The target is a Type I restriction enzyme HsdR N-terminal domain-containing protein from a Saprospiraceae bacterium, shown here as a sequence that may be only one of its domains.

Target sequence: MQVELSDYHSHLQISRRAKERYIFDPVRKAYFLVQPEELVRQSWIQYLHRAKNIALSSLAVEKQFKLFDGTKRFDLLLYQRGNPVMLFEFKSFKTSLTDATCRQAAAYNFHLKVPYIMLSNGIQHRLFFIDMESEEVKEIMDWPENLSAN

The binder is a minibinder of 94 residues, and its starting design is the first current lead.

Starting binder sequence: MTAEELEEYIQKIDLLQFEFAYELLNEEEEEDEEEEDEEEEEEELKKIKKALEVIKKFKKAMKKGLEDAAKNGTFNEEEIEEYFEKLKELVKKQ

Structure prediction before any mutation:
Amino acid sequence: MQVELSDYHSHLQISRRAKERYIFDPVRKAYFLVQPEELVRQSWIQYLHRAKNIALSSLAVEKQFKLFDGTKRFDLLLYQRGNPVMLFEFKSFKTSLTDATCRQAAAYNFHLKVPYIMLSNGIQHRLFFIDMESEEVKEIMDWPENLSAN
Amino acid sequence: MTAEELEEYIQKIDLLQFEFAYELLNEEEEEDEEEEDEEEEEEELKKIKKALEVIKKFKKAMKKGLEDAAKNGTFNEEEIEEYFEKLKELVKKQ
């Protein structure tokens, strides 16, 4: 899937504290240390809000999602009408996404009953749709516009 | 050039831009800390944003050039390497 996340780097809100740089997270309303994965996460938040017209209140960052076998924390969640509809799993832009790794991640997340799973290292973006009726995972090449606001 | 080869070069361009943004955002100040007021920080952030926009514009020009070369069937690896060297030089100047 093609997404120009680097177009949104100039929208990041940066602050310096004690010789280190921090990125403002508008969802969590706090500053976090600049790290490769954090740059990817914040670029995605800006893209979703600015390009897909998704309200920040529809996003959750590093929220624990309770399963009957324990809890899992996800890098970013998109909600629609109170339900999680897309999970995001972020990697550093220095780490390549492989077909095997992506298929494994999609299989692990199948039981969460969330229809969309996005895997991204900021450069490569792999979106999967999970059909709960057929129990099949399908890779999607375009953003599902039914998730865009208005 | 194949669609797979074009995609690979585009990913290399995006990787360089992410590496540049990360390094620019993590740049430590080597000078005396006497210059840490709000006005100086705002000026530094303005320079950072300007540098990001310059690299973004160059990236878009490179991608367009690569797409045009793929469309015309006149793909030249030496020209692509020249584009990458120009991008690396531009990153160093920021």

All structures and outcomes here are computed, not measured, so every statement about binding is a prediction.

The first variant carries F18H. Phe18 lies on the binder's first helix and packs against the target's Leu5, Ser6, His9, Leu39, Val40, Phe93 and Gly122. With F18H, the binder may well bind the target less avidly, by this prediction, and the starting design remains the current lead. The model finds no dependable placement for His18. Histidine is smaller and more polar than phenylalanine, which probably suits these largely hydrophobic neighbors poorly.

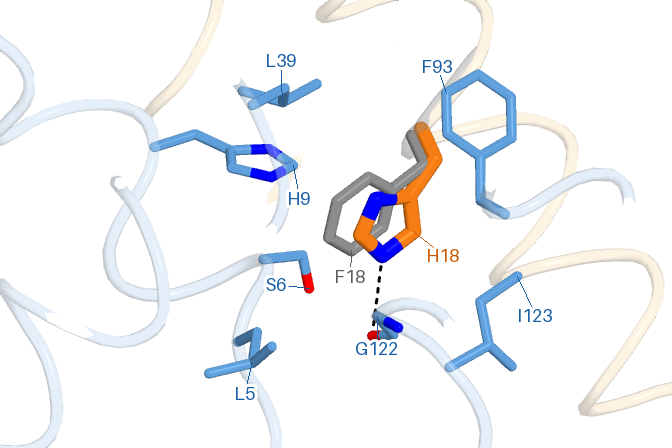
F18H, with the old side chain in gray, the new one in orange and the target's Leu5, Ser6, His9, Leu39, Phe93, Gly122 and Ile123 in blue. Each close-up shows one of several predicted models, with close polar atoms joined by dashes; the text goes by what most predictions agree on, which may be fewer bonds.

The next variant joins two replacements on the second helix, E44D and L52Y. Glu44 forms salt bridges with the target's Arg16 and Arg21, while Leu52 packs on His9 and Ser10. When introduced into this binder, the pair has no clear effect on predicted binding to the target, and the current lead stands. Asp44 keeps only the Arg16 salt bridge, and Tyr52 still packs on His9 and Ser10. Elsewhere, the binder's Glu7 and Gln17 lose hydrogen bonds to Gln2 and Ser6. Aspartate is shorter than glutamate, which may explain the lost Arg21 contact; apparently the pair can afford it.

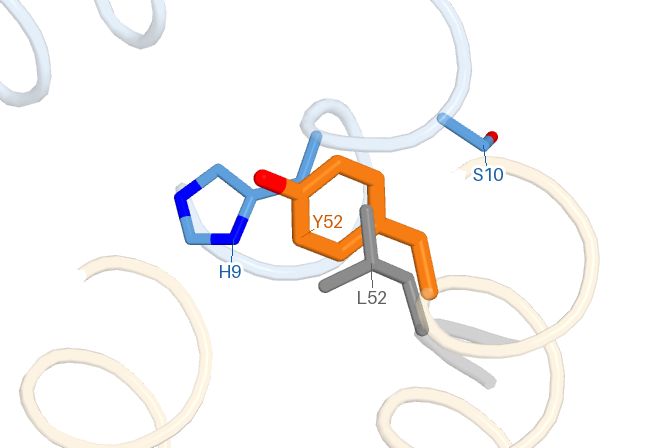
L52Y beside the target's His9 and Ser10.

Two replacements come together again in Y22F and K49M. Tyr22, on the first helix, packs on the target's Val34, Gln35, Pro36 and Phe93. Lys49, on the second, makes only slight contact with Ser10 and Leu12. Where both are made, this binder's predicted affinity is preserved, and the current lead does not change. Phe22 packs on the same four residues, and Met49 now packs on Ser10 and Ile14. Phenylalanine keeps the aromatic ring and loses only the hydroxyl, so that hydroxyl is probably dispensable, though the pairing leaves some doubt.

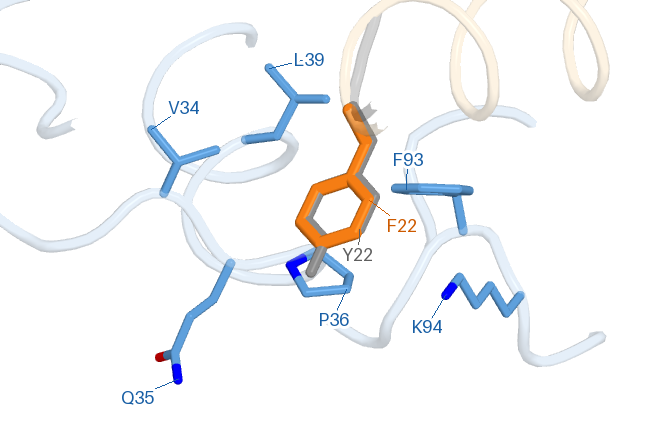
Y22F beside the target's Val34, Gln35, Pro36, Leu39, Phe93 and Lys94.

K59R changes a residue on the second helix. Lys59 forms salt bridges with the target's Glu4 and Asp7 and a hydrogen bond to Ser6. Applied to this binder, K59R is predicted to be beneficial for binding the target, and the variant becomes the current lead. Arg59 retains both salt bridges and packs on Ser6. The binder's Gln17 exchanges a hydrogen bond to Ser6 for one to His9, and its Glu29 gains a salt bridge with Arg21. Arginine is larger than lysine and equally positive, which likely suits this acidic patch.

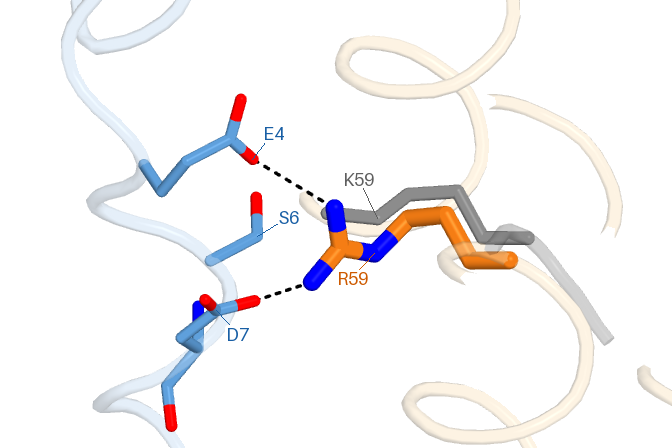
K59R beside the target's Glu4, Ser6 and Asp7.

On the Arg59 lead, E36A alters the loop between the helices, where Glu36 forms a salt bridge with the target's Arg16. E36A is likely a wash for binding, and the current lead is kept. Ala36 makes no lasting contact with the target. Alanine has no charge to offer Arg16, so this salt bridge probably contributes little by itself in this lead.

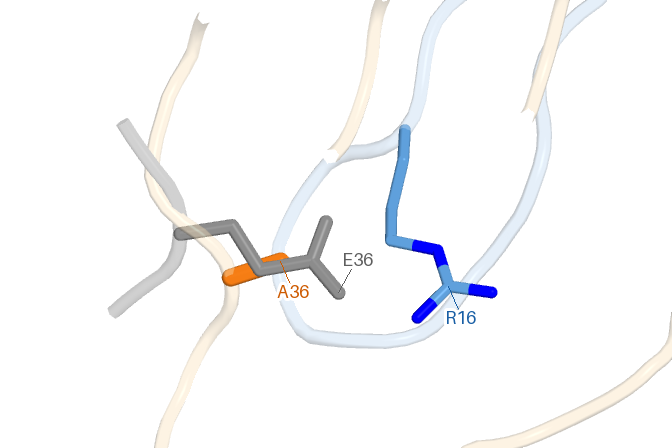
E36A beside the target's Arg16.

Q11I and E29K are introduced together. Gln11, on the first helix, packs on the target's Ile123. Glu29, in the loop, packs on Arg16 and forms salt bridges with Arg16 and Arg21. Once the two are introduced, the binder becomes, by prediction, a weaker binder, and the current lead remains. Ile11 still packs on Ile123, whereas Lys29 packs on Arg16 without a salt bridge, and Gln17 loses its hydrogen bond to His9. A positive lysine facing two arginines is a plausible cause, but the replacements are not tested apart.

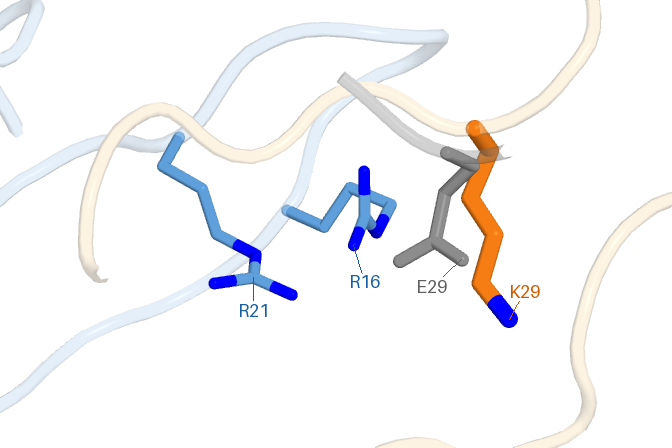
E29K beside the target's Arg16 and Arg21.

K63R sits on the second helix, where Lys63 forms a salt bridge with the target's Glu4. With K63R, the binder may well bind the target less avidly, according to the prediction, and the current lead is retained. Yet Arg63 keeps that salt bridge, packs on Glu4 and adds a hydrogen bond to Gln2, while the binder's Lys60 gains its own salt bridge with Glu4. Gln17 again loses its hydrogen bond to His9. On balance, the contacts do not explain the result.

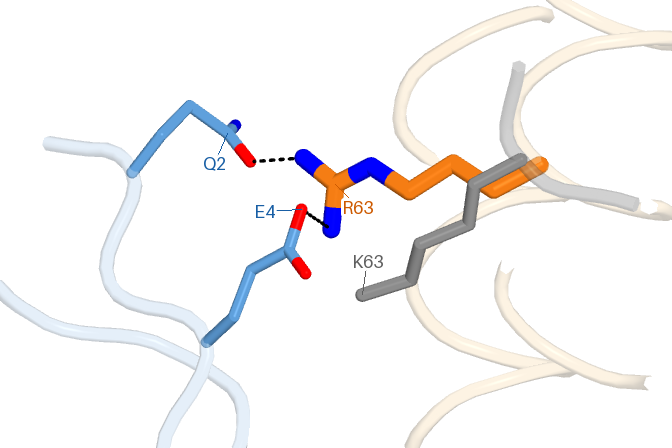
K63R beside the target's Gln2 and Glu4.

D14R and A21I both fall on the first helix. Asp14 packs on the target's Ile123 but places a negative charge near the equally negative Glu4; Ala21 packs on His9. When introduced into this binder, the pair improves predicted binding to the target, and the variant is carried forward as the current lead. Arg14 forms a salt bridge with Glu4, hydrogen bonds to Gln2 and to the backbone of Ile123, and still packs on Ile123. Ile21 packs on His9 and Leu39. Turning a repulsion into an attraction at Glu4 probably helps, but this variant cannot divide the credit between the two replacements.

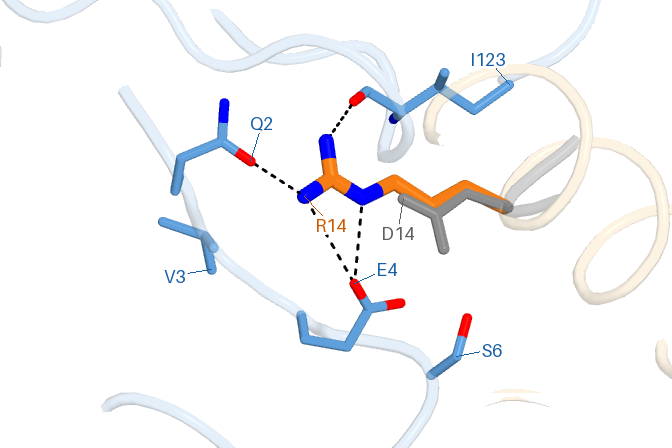
D14R beside the target's Gln2, Val3, Glu4, Ser6 and Ile123.

R14I returns to that position, where Arg14 now has its salt bridge with the target's Glu4, its hydrogen bonds to Gln2 and the Ile123 backbone, and its packing on Ile123. Where R14I is made, this binder's predicted affinity slips badly, and the current lead holds. Ile14 keeps only the packing on Ile123. Isoleucine is uncharged and cannot replace the polar contacts, which is the likely reason. Phe18 also shifts, gaining Ile123 but losing Leu5 and Val40.

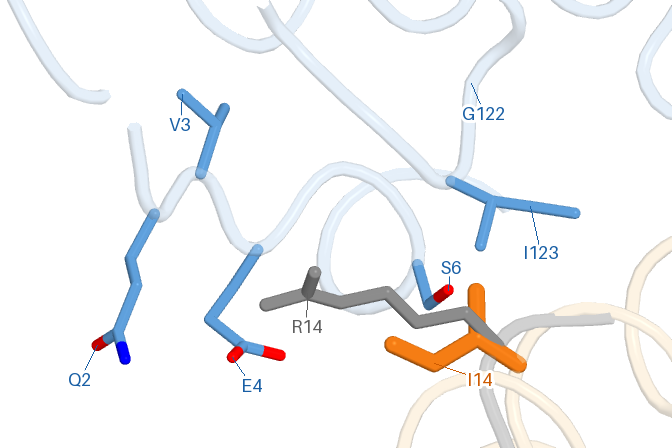
R14I beside the target's Gln2, Val3, Glu4, Ser6, Gly122 and Ile123.

E36T and L52Y are combined on the current lead. Glu36 holds its loop salt bridge with the target's Arg16, and Leu52 packs on His9 and Ser10. Applied to this binder, the pair is predicted to be severely detrimental to binding the target, so the current lead stays. Thr36 scarcely meets Arg16, while Tyr52 packs on the same two residues as before. Ile21 loses His9, and Lys63 loses its salt bridge with Glu4. Since E36A alone and L52Y alongside E44D are both roughly neutral in earlier leads, these contacts do not settle why this pair fares so poorly.

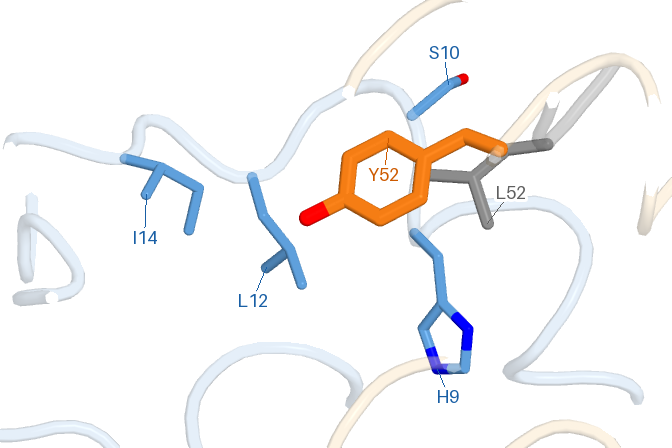
L52Y beside the target's His9, Ser10, Leu12 and Ile14.

R14K tests a second positive side chain where Arg14 bonds with the target's Glu4, Gln2 and Ile123 backbone. R14K is likely a severe setback for binding, and Arg14 stays in the current lead. Lys14 preserves the salt bridge with Glu4 and the packing on Ile123, but not the hydrogen bonds to Gln2 and the Ile123 backbone. Gln17 also exchanges His9 for Ser6. Charge alone therefore seems insufficient here; arginine's larger polar group probably matters too.

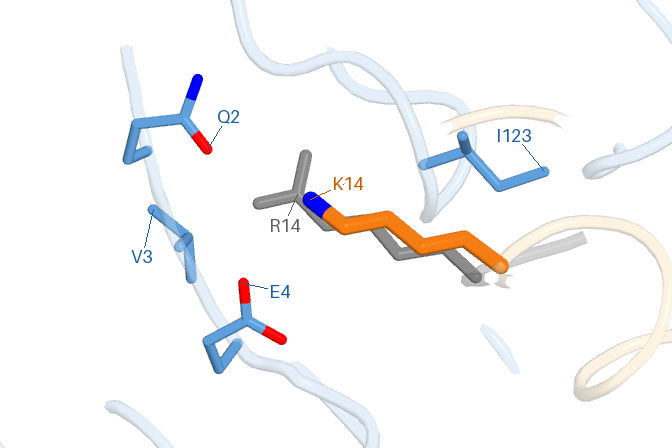
R14K beside the target's Gln2, Val3, Glu4 and Ile123.

R59L replaces the arginine that forms salt bridges with the target's Glu4 and Asp7, hydrogen-bonds to the backbone of Ser6 and packs on Ser6. Once R59L is introduced, the binder becomes, by prediction, a much weaker binder, and the current lead is unchanged. Leu59 makes no stable contact with the target, and Leu52 no longer packs on His9. An uncharged leucine cannot answer two acidic residues, which probably accounts for much of the loss.

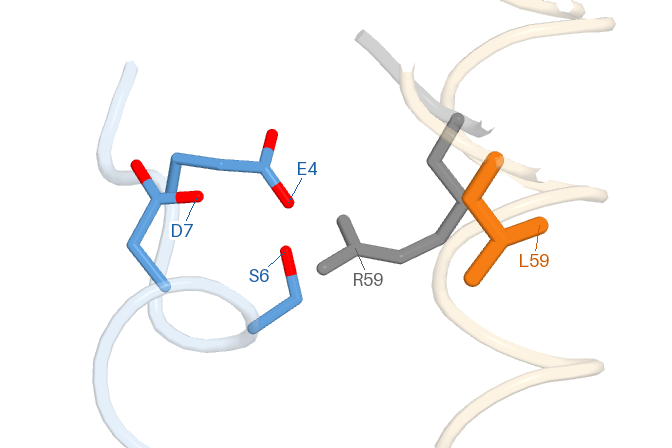
R59L beside the target's Glu4, Ser6 and Asp7.

E44F replaces the second-helix glutamate that forms salt bridges with the target's Arg16 and Arg21. With E44F, the binder may well bind the target more avidly, as predicted, and the variant becomes the current lead. Phe44 packs on Arg21, and the binder's neighboring Glu41 now forms a salt bridge with that arginine, giving up its hydrogen bond to the backbone of Arg16. Lys56 loses a hydrogen bond to the backbone of Asp7. A plausible reading is that the large aromatic ring packs well on Arg21 while Glu41 supplies the negative charge.

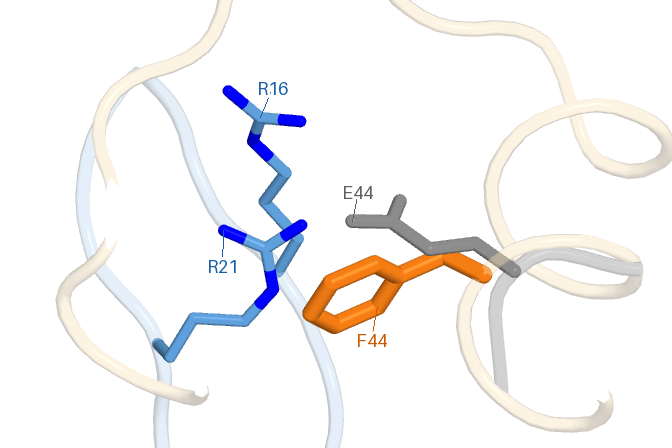
E44F beside the target's Arg16 and Arg21.

N26G affects the end of the first helix, where Asn26 only grazes the target's Val34. When introduced into this binder, N26G has no clear effect on predicted binding to the target, and the current lead is kept. Gly26 makes no stable contact. Glu7 and Arg14 lose hydrogen bonds to Gln2, and Phe18 loses Ile123, yet the prediction hardly moves. Asn26 had little contact to lose, which fits the flat outcome.

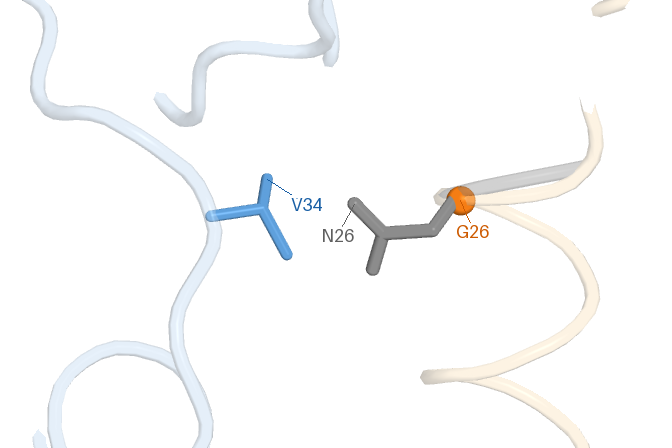
N26G beside the target's Val34.

Q17D lies on the first helix, where Gln17 packs on the target's Ser6 and hydrogen-bonds to His9. Where Q17D is made, this binder's predicted affinity slips, and the current lead remains. Asp17 packs on Ser6 and hydrogen-bonds to it, but the His9 bond disappears. Salt bridges from Glu41 to Arg21 and from Lys60 to Asp7 are lost as well. Aspartate is shorter than glutamine, which may be why His9 goes unanswered.

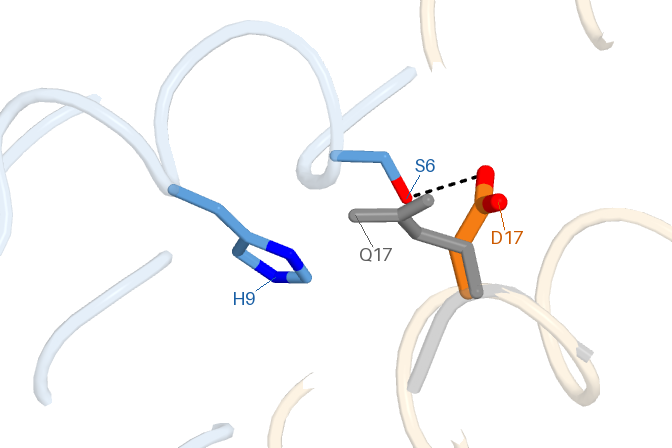
Q17D beside the target's Ser6 and His9.

Q11E concerns Gln11 on the first helix, which packs on the target's Ile123 and Gln124. Applied to this binder, Q11E is predicted to be neutral for binding the target, and the current lead stands. Glu11 packs on the same residues and adds a hydrogen bond to Gln124. The two side chains are similar in size, so the packing probably survives for that reason; the added bond brings no visible gain.

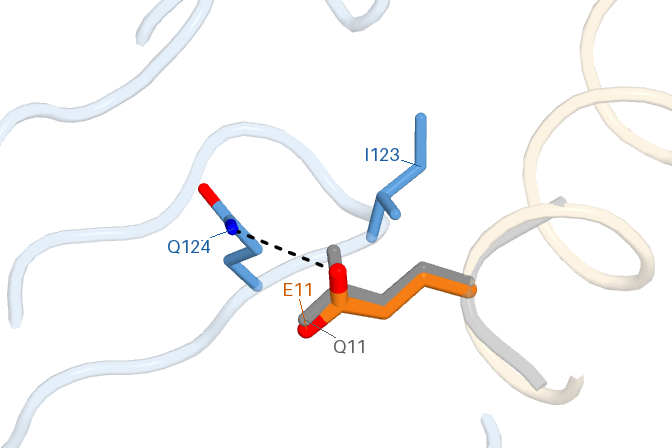
Q11E beside the target's Ile123 and Gln124.

L25G strips the side chain from Leu25, near the end of the first helix, which packs on the target's Ile14 and Val34. L25G is likely a setback for binding, and the current lead is retained. Gly25 barely meets Arg16 and Arg21, and Phe44 moves its packing from Arg21 to Arg16. The binder gains backbone hydrogen bonds to Arg21 from Tyr22 and Leu24, but these do not compensate. Losing a hydrophobic side chain beside Ile14 and Val34 is the probable cause.

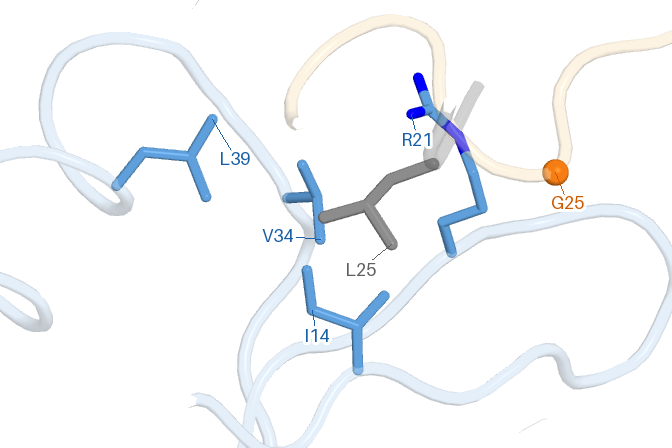
L25G beside the target's Ile14, Arg21, Val34 and Leu39.

L15P places a proline within the first helix, where Leu15 packs on the target's Ile123. Once L15P is introduced, the binder becomes, by prediction, a much weaker binder, and the current lead is not replaced. Pro15 has no reliable modelled position. Proline disrupts helices, so the damage probably extends beyond one lost contact.

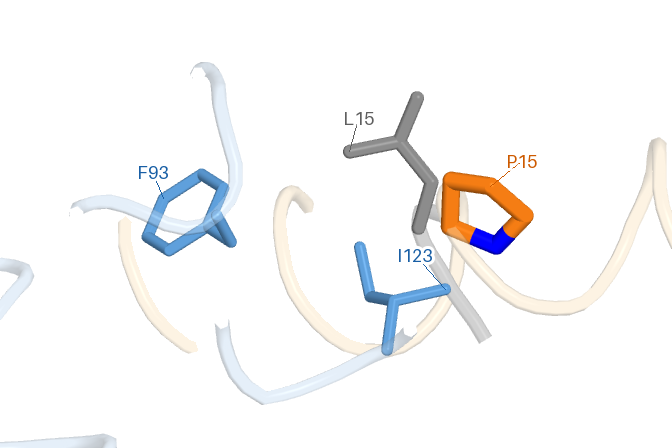
L15P beside the target's Phe93 and Ile123.

The best design overall is therefore the E44F variant, which carries K59R, D14R, A21I and E44F. It is predicted to bind far better than the starting design.

Final binder sequence: MTAEELEEYIQKIRLLQFEFIYELLNEEEEEDEEEEDEEEEEEFLKKIKKALEVIKKFRKAMKKGLEDAAKNGTFNEEEIEEYFEKLKELVKKQ

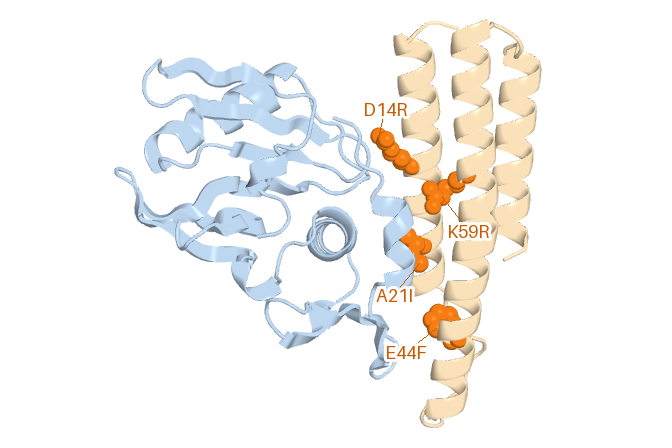
The whole final complex, with the target in pale blue, the binder in pale orange and the side chains that differ from the start as orange spheres.

The predictions favor a binder whose first helix brings hydrophobic bulk to this target. Position 18 calls for phenylalanine, set among Leu5, His9, Leu39, Val40 and Phe93; histidine fares worse. Position 22 wants an aromatic ring, with or without a hydroxyl, and positions 15 and 25 want leucine. Proline at 15 and glycine at 25 are best avoided.

Around the target's Glu4 and Asp7, the need is for positive charge, and the exact side chain matters. Arginine is favored at 59 over lysine, and leucine there is costly. At 14, arginine fits Glu4, Gln2 and the Ile123 backbone together; lysine and isoleucine both fall far short. At 63, however, lysine is preferred to arginine, so arginine is no universal remedy. Ile21 arrives together with Arg14, and its own share remains unknown.

Near the target's Arg16 and Arg21, the predictions favor phenylalanine at 44 with glutamate at 41. Lysine at 29 is a doubtful choice, though it is tested only alongside Q11I. Glutamine suits position 17 better than aspartate does. Positions 11 and 26 are more forgiving, accepting glutamate and glycine respectively. Position 36 accepts alanine in an earlier lead, but threonine there combined with tyrosine at 52 is best avoided, without blame assigned to either.